# Fitting a minibinder to a Nocardia NUDIX hydrolase

How does a small protein cover an oily patch without stranding the polar groups around it? This site on a NUDIX hydrolase from Nocardia poses that problem, with a helix of aromatic and aliphatic side chains beside a partly polar loop. All structures and binding effects here are computed, and none has been tested experimentally.

Target: MAGKTQLLPVVCTAGLCIDPDQRLLVIRRTKQPRASAWSLPGGRLHFGERAEVGVLRELVEETGLLGRRATMIGTHQHIDPEHHLIVLIHRVEGLSGSMHPGDDAAEAAWVPLSSLTPQNSTFDLFVAALKANSK

Starting binder: GKKSMEEKLMEIMTDEEKKLYEAARSIVNSIFLKVAAEVLKEMSEKIDEEEEEKMLQMLWKIWEKLYEALEEKFLELVEQ

In silico complex, binder last:
Amino acid sequence: MAGKTQLLPVVCTAGLCIDPDQRLLVIRRTKQPRASAWSLPGGRLHFGERAEVGVLRELVEETGLLGRRATMIGTHQHIDPEHHLIVLIHRVEGLSGSMHPGDDAAEAAWVPLSSLTPQNSTFDLFVAALKANSK
Amino acid sequence: GKKSMEEKLMEIMTDEEKKLYEAARSIVNSIFLKVAAEVLKEMSEKIDEEEEEKMLQMLWKIWEKLYEALEEKFLELVEQ
């Protein structure tokens, strides 16, 4: 394991779920840089795991909802001296099941798109919201 | 600690003023997100991923500034 101290990019997924009433599925995490910020369901991609699979796995883990398909709609990178994250944003379709916050989330909710603000949203959620509105 | 501007507003506004503030906030956010999405849609076919990321960062900063301006204006009006 020669590269143990090597700084490498981390690949993460994020799932965008929109219902017919233009509500977004969002979660709150127990530890966030900004208090009370909504984020998309998602997380670190496992080694050997396809991105669309990872999005659906994180979705059920964090919200209890099963998704049938995940289609990549964009990416975002966060780079600072200590972090390099590559976030793969997927649109999720075919939701089923009953929503419950999972062990990793303090809250899960459907929120209107119009209720998002800079104070209550993460940058990834903002990017996803814009890409959803553009098609 | 130091209270945020929104926390200060919530402490001093009447219920009616809170309703007006929430409505104004919702209108500003809805309009901005729609316009920003249209700008992104029109430009995304013309720019590469690095340029798109810079545009997204700029749109985010504009959104923050619009929201700050809204808070500042309401604080001025309520404290008069």
């Amino acid at each position: 394991m020669a590269g143990k101290t090597q700084l490498l990019p981390v690949v993460c997924t994020a799932g965008l779920c929109i219902d017919p009433d233009q509500r977004l599925l969002v979660i709150r995490r127990t530890k966030q840089p900004r208090a009370s910020a909504w984020s998309l369901p998602g997380g670190r991609l496992h080694f050997g795991e396809r991105a669309e699979v990872g999005v659906l796995r994180e979705l059920v883990e964090e919200t209890g909802l099963l998704g049938r398909r995940a289609t990549m709609i964009g990416t975002h990178q966060h780079i600072d001296p200590e972090h390099h994250l590559i976030v793969l944003i997927h649109r999720v379709e075919g939701l089923s099941g009953s929503m419950h916050p999972g062990d990793d989330a303090a809250e899960a909710a459907w929120v209107p798109l119009s209720s998002l603000t800079p104070q209550n949203s993460t940058f990834d959620l903002f990017v996803a919201a814009l890409k959803a509105n553009s098609k | 600690g130091k209270k945020s501007m929104e926390e200060k507003l919530m402490e001093i506004m009447t219920d009616e003023e809170k309703k007006l503030y929430e409505a104004a906030r919702s209108i500003v956010n809805s309009i901005f997100l729609k316009v920003a999405a249209e700008v992104l849609k029109e430009m995304s076919e013309k720019i590469d991923e690095e340029e798109e990321e810079k545009m997204l960062q700029m749109l985010w900063k504009i959104w923050e500034k619009l929201y700050e301006a809204l808070e500042e204006k309401f604080l001025e009006l309520v404290e008069q």

The 80-residue binder meets the site with its helices 2 and 3. Each mutant is built from the current lead, initially this starting design, and compared with it. Changes always refer to the binder.

## Mutant 1: E64K/Y67I

Problem: On helix 3, Glu64 touches the target's Pro118, and Tyr67 covers loop residues Thr117, Pro118 and Gln119. What do a reversed charge and a smaller side chain do?

Solution: Predicted affinity holds level, and the lead stays. Both new residues touch Pro118, and the binder's Ser26 gains a hydrogen bond to the target's Ser114, perhaps offsetting the lost coverage.

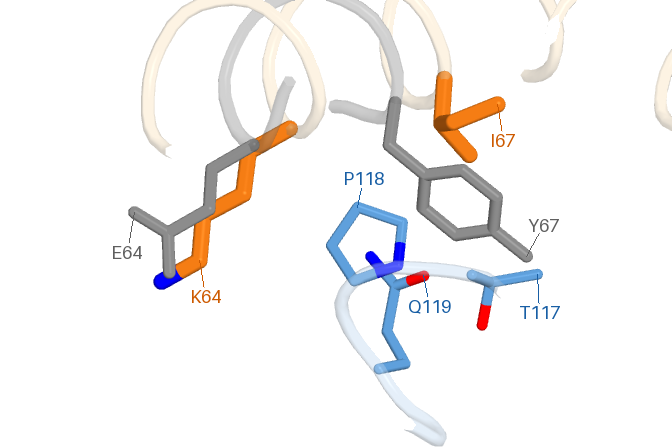
E64K/Y67I beside the target's Thr117, Pro118 and Gln119, with old side chains gray, new ones orange and target residues blue. Only one of the repeated predictions is pictured each time, with dashes for its possible hydrogen bonds; the description keeps to bonds found in a majority of the models.

## Mutant 2: L59M/W60Q

Problem: Leu59 touches the target's Phe126, while Trp60 spans Thr122, Phe123 and Phe126. Can flexible side chains substitute?

Solution: This is a large predicted loss, with no reliable placement of the binder. Glutamine probably cannot replace a broad ring against two phenylalanines, though L59M may contribute.

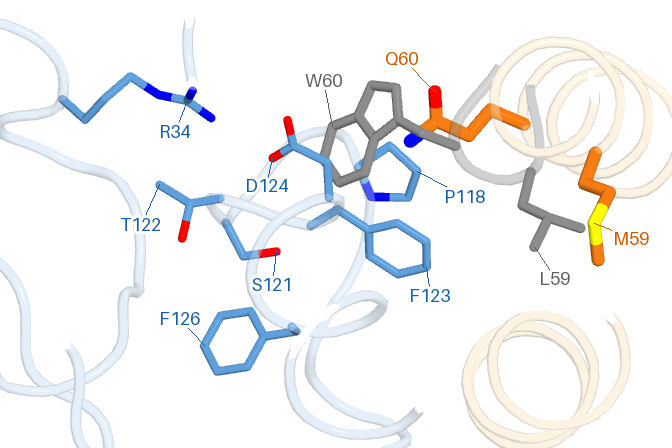
L59M/W60Q near the target's Thr122, Phe123 and Phe126.

## Mutant 3: L40I/E53S

Problem: Leu40, on helix 2, rests against the target's Leu130 and Lys131. Glu53, on helix 3, hydrogen-bonds to its His76. How much do these contacts matter?

Solution: The score hardly moves, so the lead stands. Ile40 only grazes Leu130, Ser53 makes no lasting contact, and the Ser26 bond reappears. The His76 bond seems dispensable.

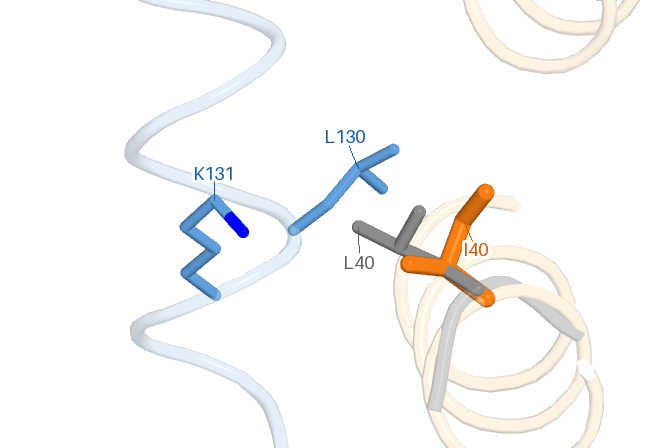
L40I beside the target's Leu130 and Lys131.

## Mutant 4: R25K/N29I

Problem: Arg25 and Asn29, on helix 2, both touch the target's Thr117, and Asn29 hydrogen-bonds to its Leu116 backbone. Can packing replace that bond?

Solution: Affinity is expected to stay similar, and neither change is kept. Lys25 brushes Thr117, while Ile29 lies against Ser114 and Leu116, plausibly an even trade.

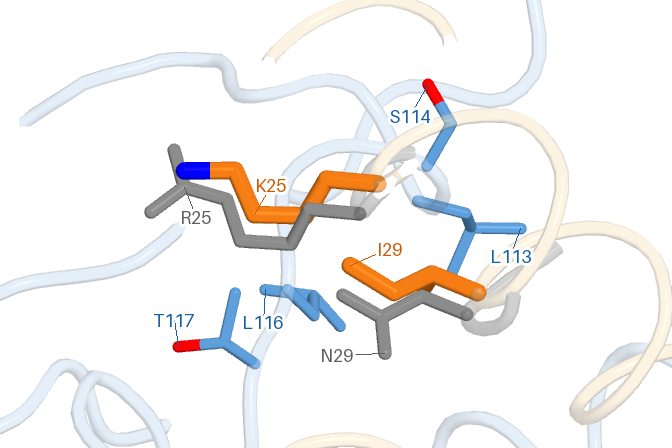
R25K/N29I near the target's Ser114, Leu116 and Thr117.

## Mutant 5: A36W/Q57R

Problem: Ala36, on helix 2, meets the target's Leu130, and Gln57, on helix 3, meets its Phe123. What follows from adding bulk and charge?

Solution: Predicted affinity falls steeply, and the model finds no convincing complex. Tryptophan may not fit where a methyl group sat, or arginine may suit the aromatic surface poorly.

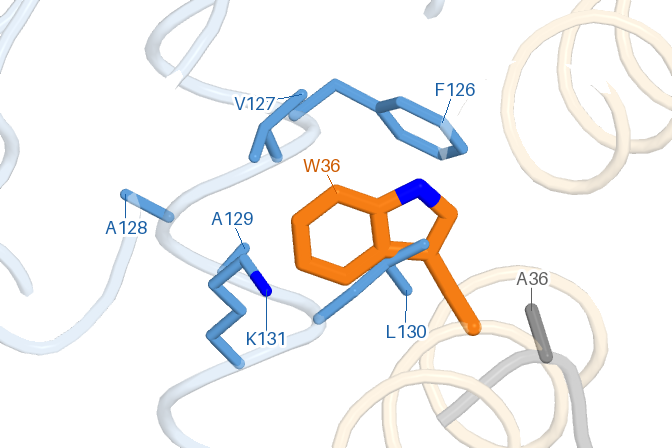
A36W, overlaid on the lead's pose, near the target's Phe126, Val127 and Leu130.

## Mutant 6: L59Y/Y67R

Problem: Leu59 contacts the target's Phe126, and Tyr67 its Thr117–Gln119 loop. Do a new ring at one and a charge at the other suit these surfaces?

Solution: The mutant is far inferior by the score, and its placement is uncertain. Tyrosine could crowd position 59, while arginine gives up a ring against Pro118.

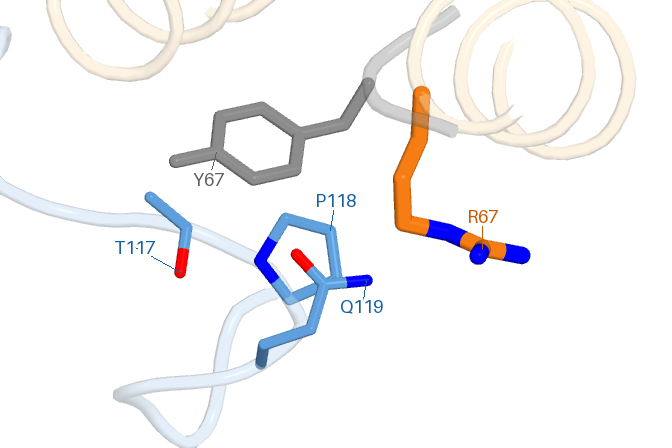
Y67R beside the target's Thr117, Pro118 and Gln119.

## Mutant 7: L56D/Q57K

Problem: On helix 3, Leu56 contacts the target's Val127, and Gln57 its Phe123. How do two charges fare here?

Solution: They are expected to reduce affinity sharply, and no dependable binding mode emerges. Stripping water from aspartate against a valine is probably costly. Both positive replacements at 57 accompany large losses, though neither is isolated.

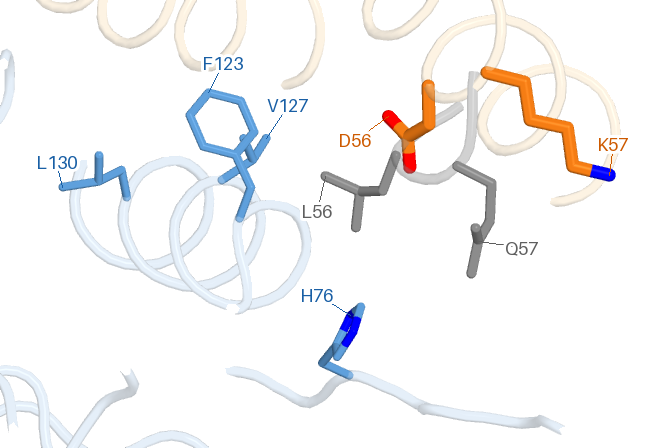
L56D/Q57K near the target's Phe123, Val127 and Leu130.

## Mutant 8: F32Y/A36L

Problem: On helix 2, Phe32 meets the target's Phe126, and Ala36 its Leu130. Is there room for a hydroxyl and a longer side chain?

Solution: A large predicted loss comes with a different pose. Tyr32 now touches the target's Leu66 and hydrogen-bonds to its Arg68 backbone, while Leu36 touches the target's Val53. As with A36W, crowding may disfavor the original fit.

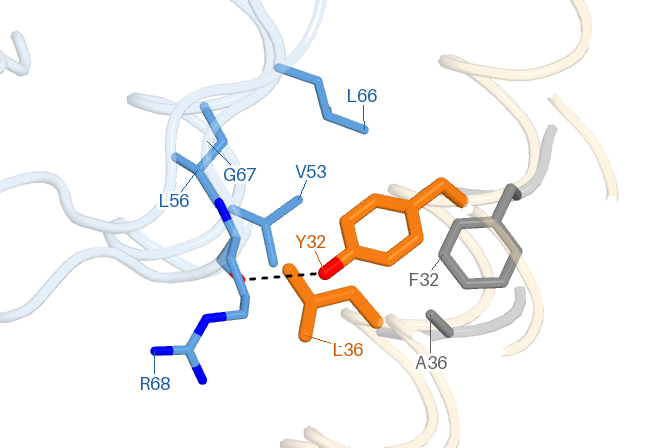
F32Y/A36L, with the lead overlaid on the mutant's pose, near the target's Val53, Leu66 and Arg68.

## Mutant 9: L59I/E64D

Problem: Leu59 touches the target's Phe126, and Glu64 its Pro118. What happens with two conservative swaps?

Solution: Predicted affinity falls. Both contacts survive, and Asp64 even adds a hydrogen bond to Gln119, so contacts do not explain the loss. Both newcomers favor helices less, which may matter.

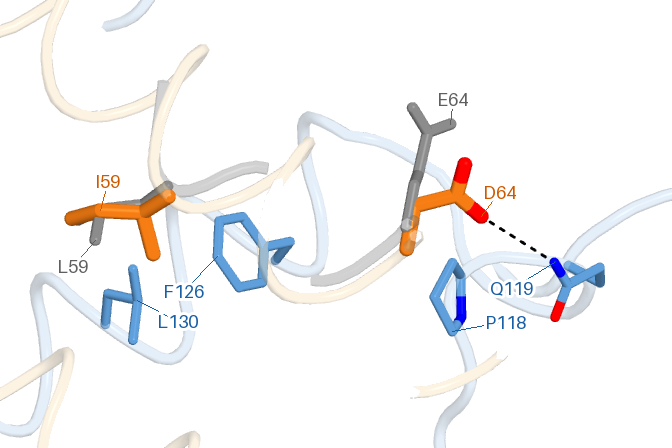
L59I/E64D near the target's Pro118, Gln119 and Phe126.

## Mutant 10: L59F/E64W

Problem: The same two residues face the target's Phe126 and Pro118, both able to stack with rings. What do aromatics bring?

Solution: The predicted loss is large, and no trustworthy pose is found. As with L59Y, a ring at 59 may be too bulky, but Trp64 could also be responsible.

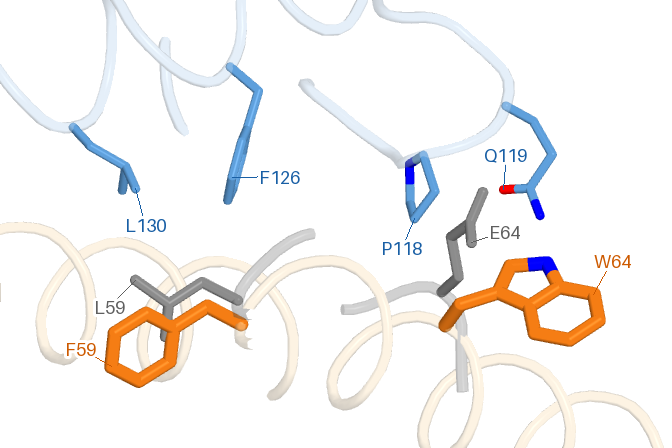
L59F/E64W, overlaid on the lead's pose, near the target's Pro118 and Phe126.

## Mutant 11: N29Y/E53N

Problem: Asn29 hydrogen-bonds to the target's Leu116 backbone, and Glu53 to its His76. How do a ring and a neutral amide compare?

Solution: This mutant is inferior by the score. Tyr29 touches Leu116, Asn53 skims His76 and Gln77, and the binder's Ala36 loses the target's Leu130. Since Ile29 and Ser53 also lacked those bonds, tyrosine's bulk is the likelier cause.

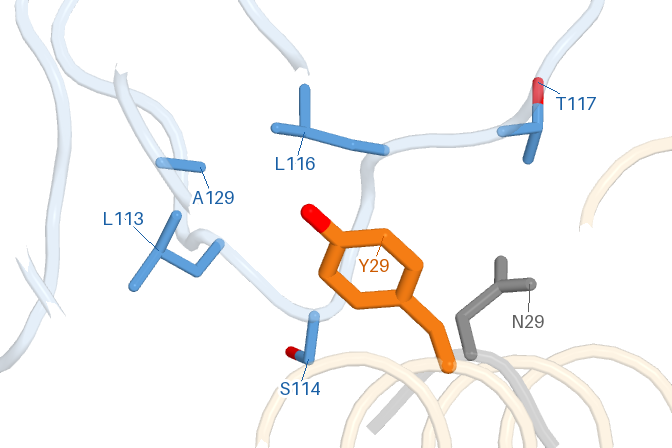
N29Y near the target's Ser114, Leu116 and Thr117.

## Mutant 12: K41E/E53D

Problem: Lys41, on helix 2, touches the target's Ser134, and Glu53 reaches its His76. What if one charge flips and the other side chain shortens?

Solution: No clear gain or loss is predicted, so the lead remains. Glu41 has no persistent partner, and Asp53 just brushes Thr75, His76 and Gln77. Both positions appear peripheral.

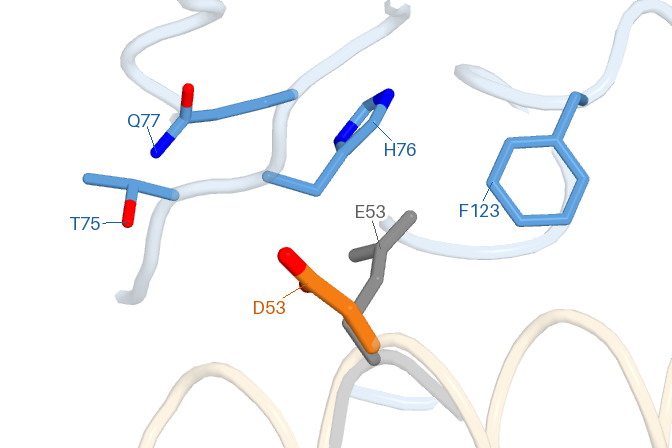
E53D beside the target's Thr75, His76 and Gln77.

## Mutant 13: N29Q/F32H

Problem: Asn29 bonds to the target's Leu116 backbone, and Phe32 lies against its Phe126. Can a longer amide and an imidazole fill these roles?

Solution: Predicted affinity falls drastically, leaving the pose unresolved. Position 29 tolerated isoleucine, so suspicion rests on His32, which, like Tyr32, brings polar atoms to an oily contact.

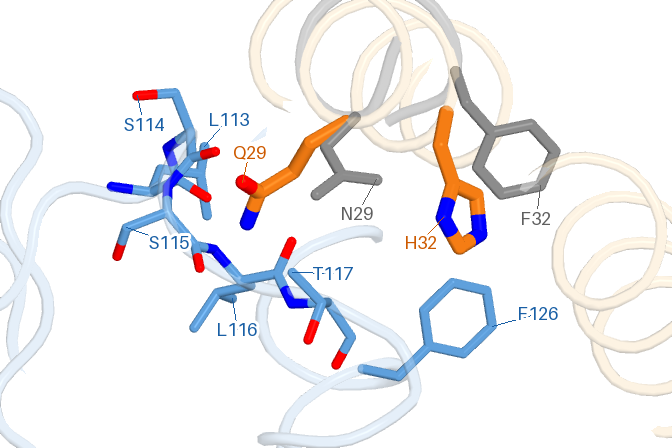
N29Q/F32H, overlaid on the lead's pose, near the target's Leu116, Thr117 and Phe126.

## Mutant 14: L33F/A37S

Problem: On helix 2, Leu33 touches the target's Phe126, and Ala37 its Leu130 and Asn133. What do a ring and a hydroxyl do here?

Solution: The pair gives a predicted gain and becomes the current lead. Phe33 spreads across Leu113, Phe126, Ala129 and Leu130, with a backbone hydrogen bond to Asn133. Ser37 bonds to the Leu130 backbone and touches Asn133 and Ser134. The binder's Trp63 gains the target's Ser121, while Ala36 and Leu40 lose Leu130. Broader hydrophobic coverage and the new bonds may both help.

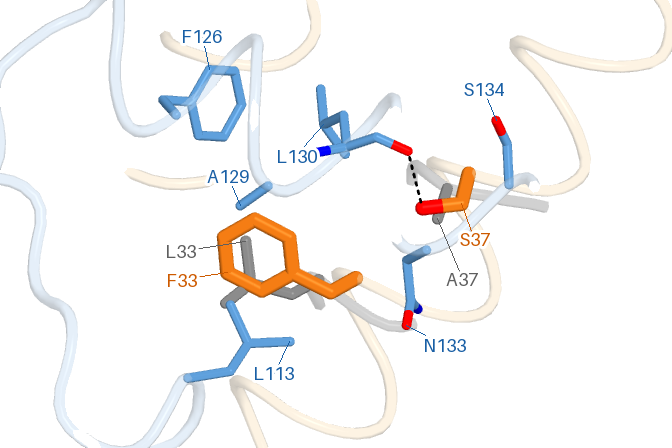
L33F/A37S near the target's Leu113, Phe126, Ala129, Leu130 and Asn133.

## Mutant 15: S37F/W60M

Problem: Ser37 bonds to the target's Leu130 backbone, and Trp60 now covers its Pro118, Thr122, Phe123 and Phe126. What if one gains a ring and the other loses one?

Solution: Affinity is expected to drop greatly. Phe37 touches Asn133 and Ser134 without the hydrogen bond, and Met60 keeps only the two phenylalanines. Together with W60Q, this suggests that tryptophan's breadth matters.

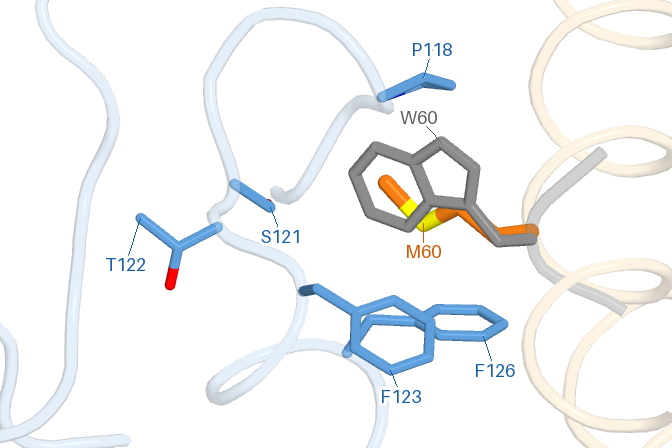
W60M near the target's Pro118, Thr122, Phe123 and Phe126.

## Mutant 16: S37Q/Y67F

Problem: Ser37 bonds to the target's Leu130 backbone, and Tyr67 covers its Thr117–Gln119 loop. What comes of a longer polar side chain and one less hydroxyl?

Solution: The mutant is superior by the score and becomes the current lead. Gln37 bonds to the Ala129 backbone and rests on Leu130, while Phe67 keeps Thr117 and Pro118. The binder's Leu40 and Leu59 also gain the target's Leu130, and Lys41 loses Ser134. Better burial of Leu130 may explain the gain, though neither change is tested alone.

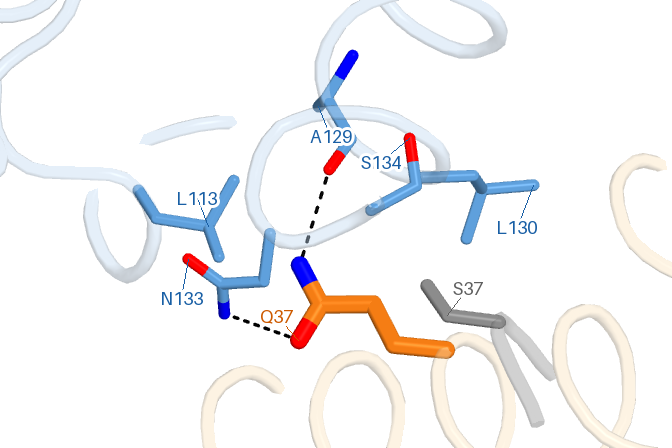
S37Q near the target's Ala129, Leu130 and Asn133.

## Mutant 17: L59V/E64K

Problem: Leu59 now bridges the target's Phe126 and Leu130, and Glu64 touches its Pro118. How do a shorter side chain and a reversed charge fare?

Solution: The result is a predicted loss. Val59 reaches only Phe126, Lys64 keeps Pro118, and the binder's Trp60 loses that proline. E64K was tolerated in mutant 1, which points tentatively to valine's shape.

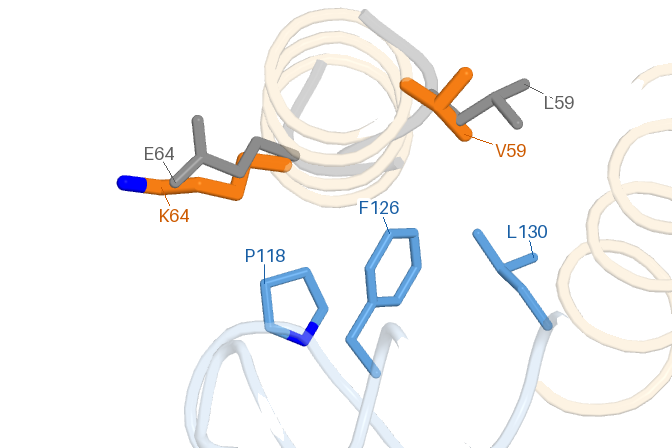
L59V/E64K near the target's Pro118, Phe126 and Leu130.

## Mutant 18: E6Y/K41S

Problem: Neither Glu6, on helix 1, nor Lys41 now holds a stable target contact. Does replacing them matter?

Solution: Predicted affinity is essentially unchanged, and the lead is retained. The binder's Arg25 regains the target's Thr117, but neither new residue engages the target, probably explaining the flat result.

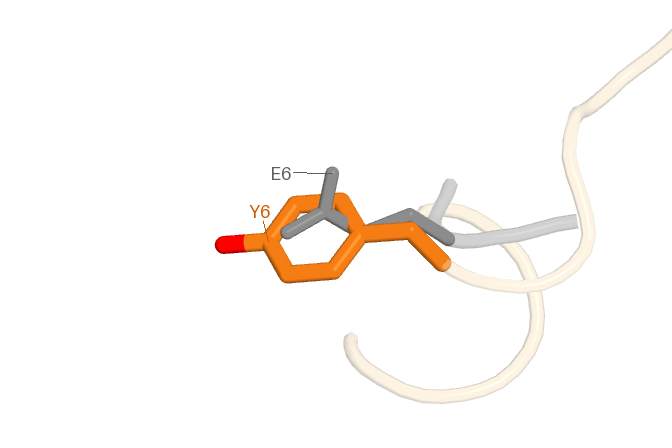
E6Y, with no target residue near enough to draw.

## What this target asks of a binder

The best design is mutant 16, carrying L33F/A37Q/Y67F relative to the start. It is expected to enhance affinity, and its interface is modeled with confidence.

Final binder: GKKSMEEKLMEIMTDEEKKLYEAARSIVNSIFFKVAQEVLKEMSEKIDEEEEEKMLQMLWKIWEKLFEALEEKFLELVEQ

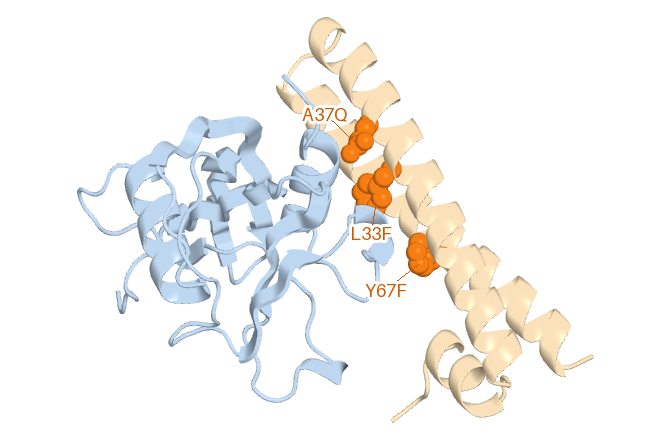
The whole final complex, with the target pale blue, the binder pale orange and side chains that differ from the start as orange spheres.

Because changes came in pairs, individual preferences are inferences. The predictions favor a hydrophobic core around the target's Phe126 and Leu130, built from the binder's Phe32, Phe33, Leu59 and Trp60, with Leu56 against the target's Val127. Every mutant replacing Leu59 is inferior by the score. Position 36 seems to need a small side chain, and 37 suits a polar one that can bond to the target's backbone, as glutamine does.

The binder's Trp63 and Phe67 cover the target's loop around Pro118, and Glu52 forms a salt bridge with the target's Lys131, although positions 52 and 63 are never varied. Binder positions 25, 41 and 53 appear more forgiving.

The predictions argue against polar rings at 32, bulk at 29 or 36, charge at 56, positive charge at 57, and smaller side chains at 60.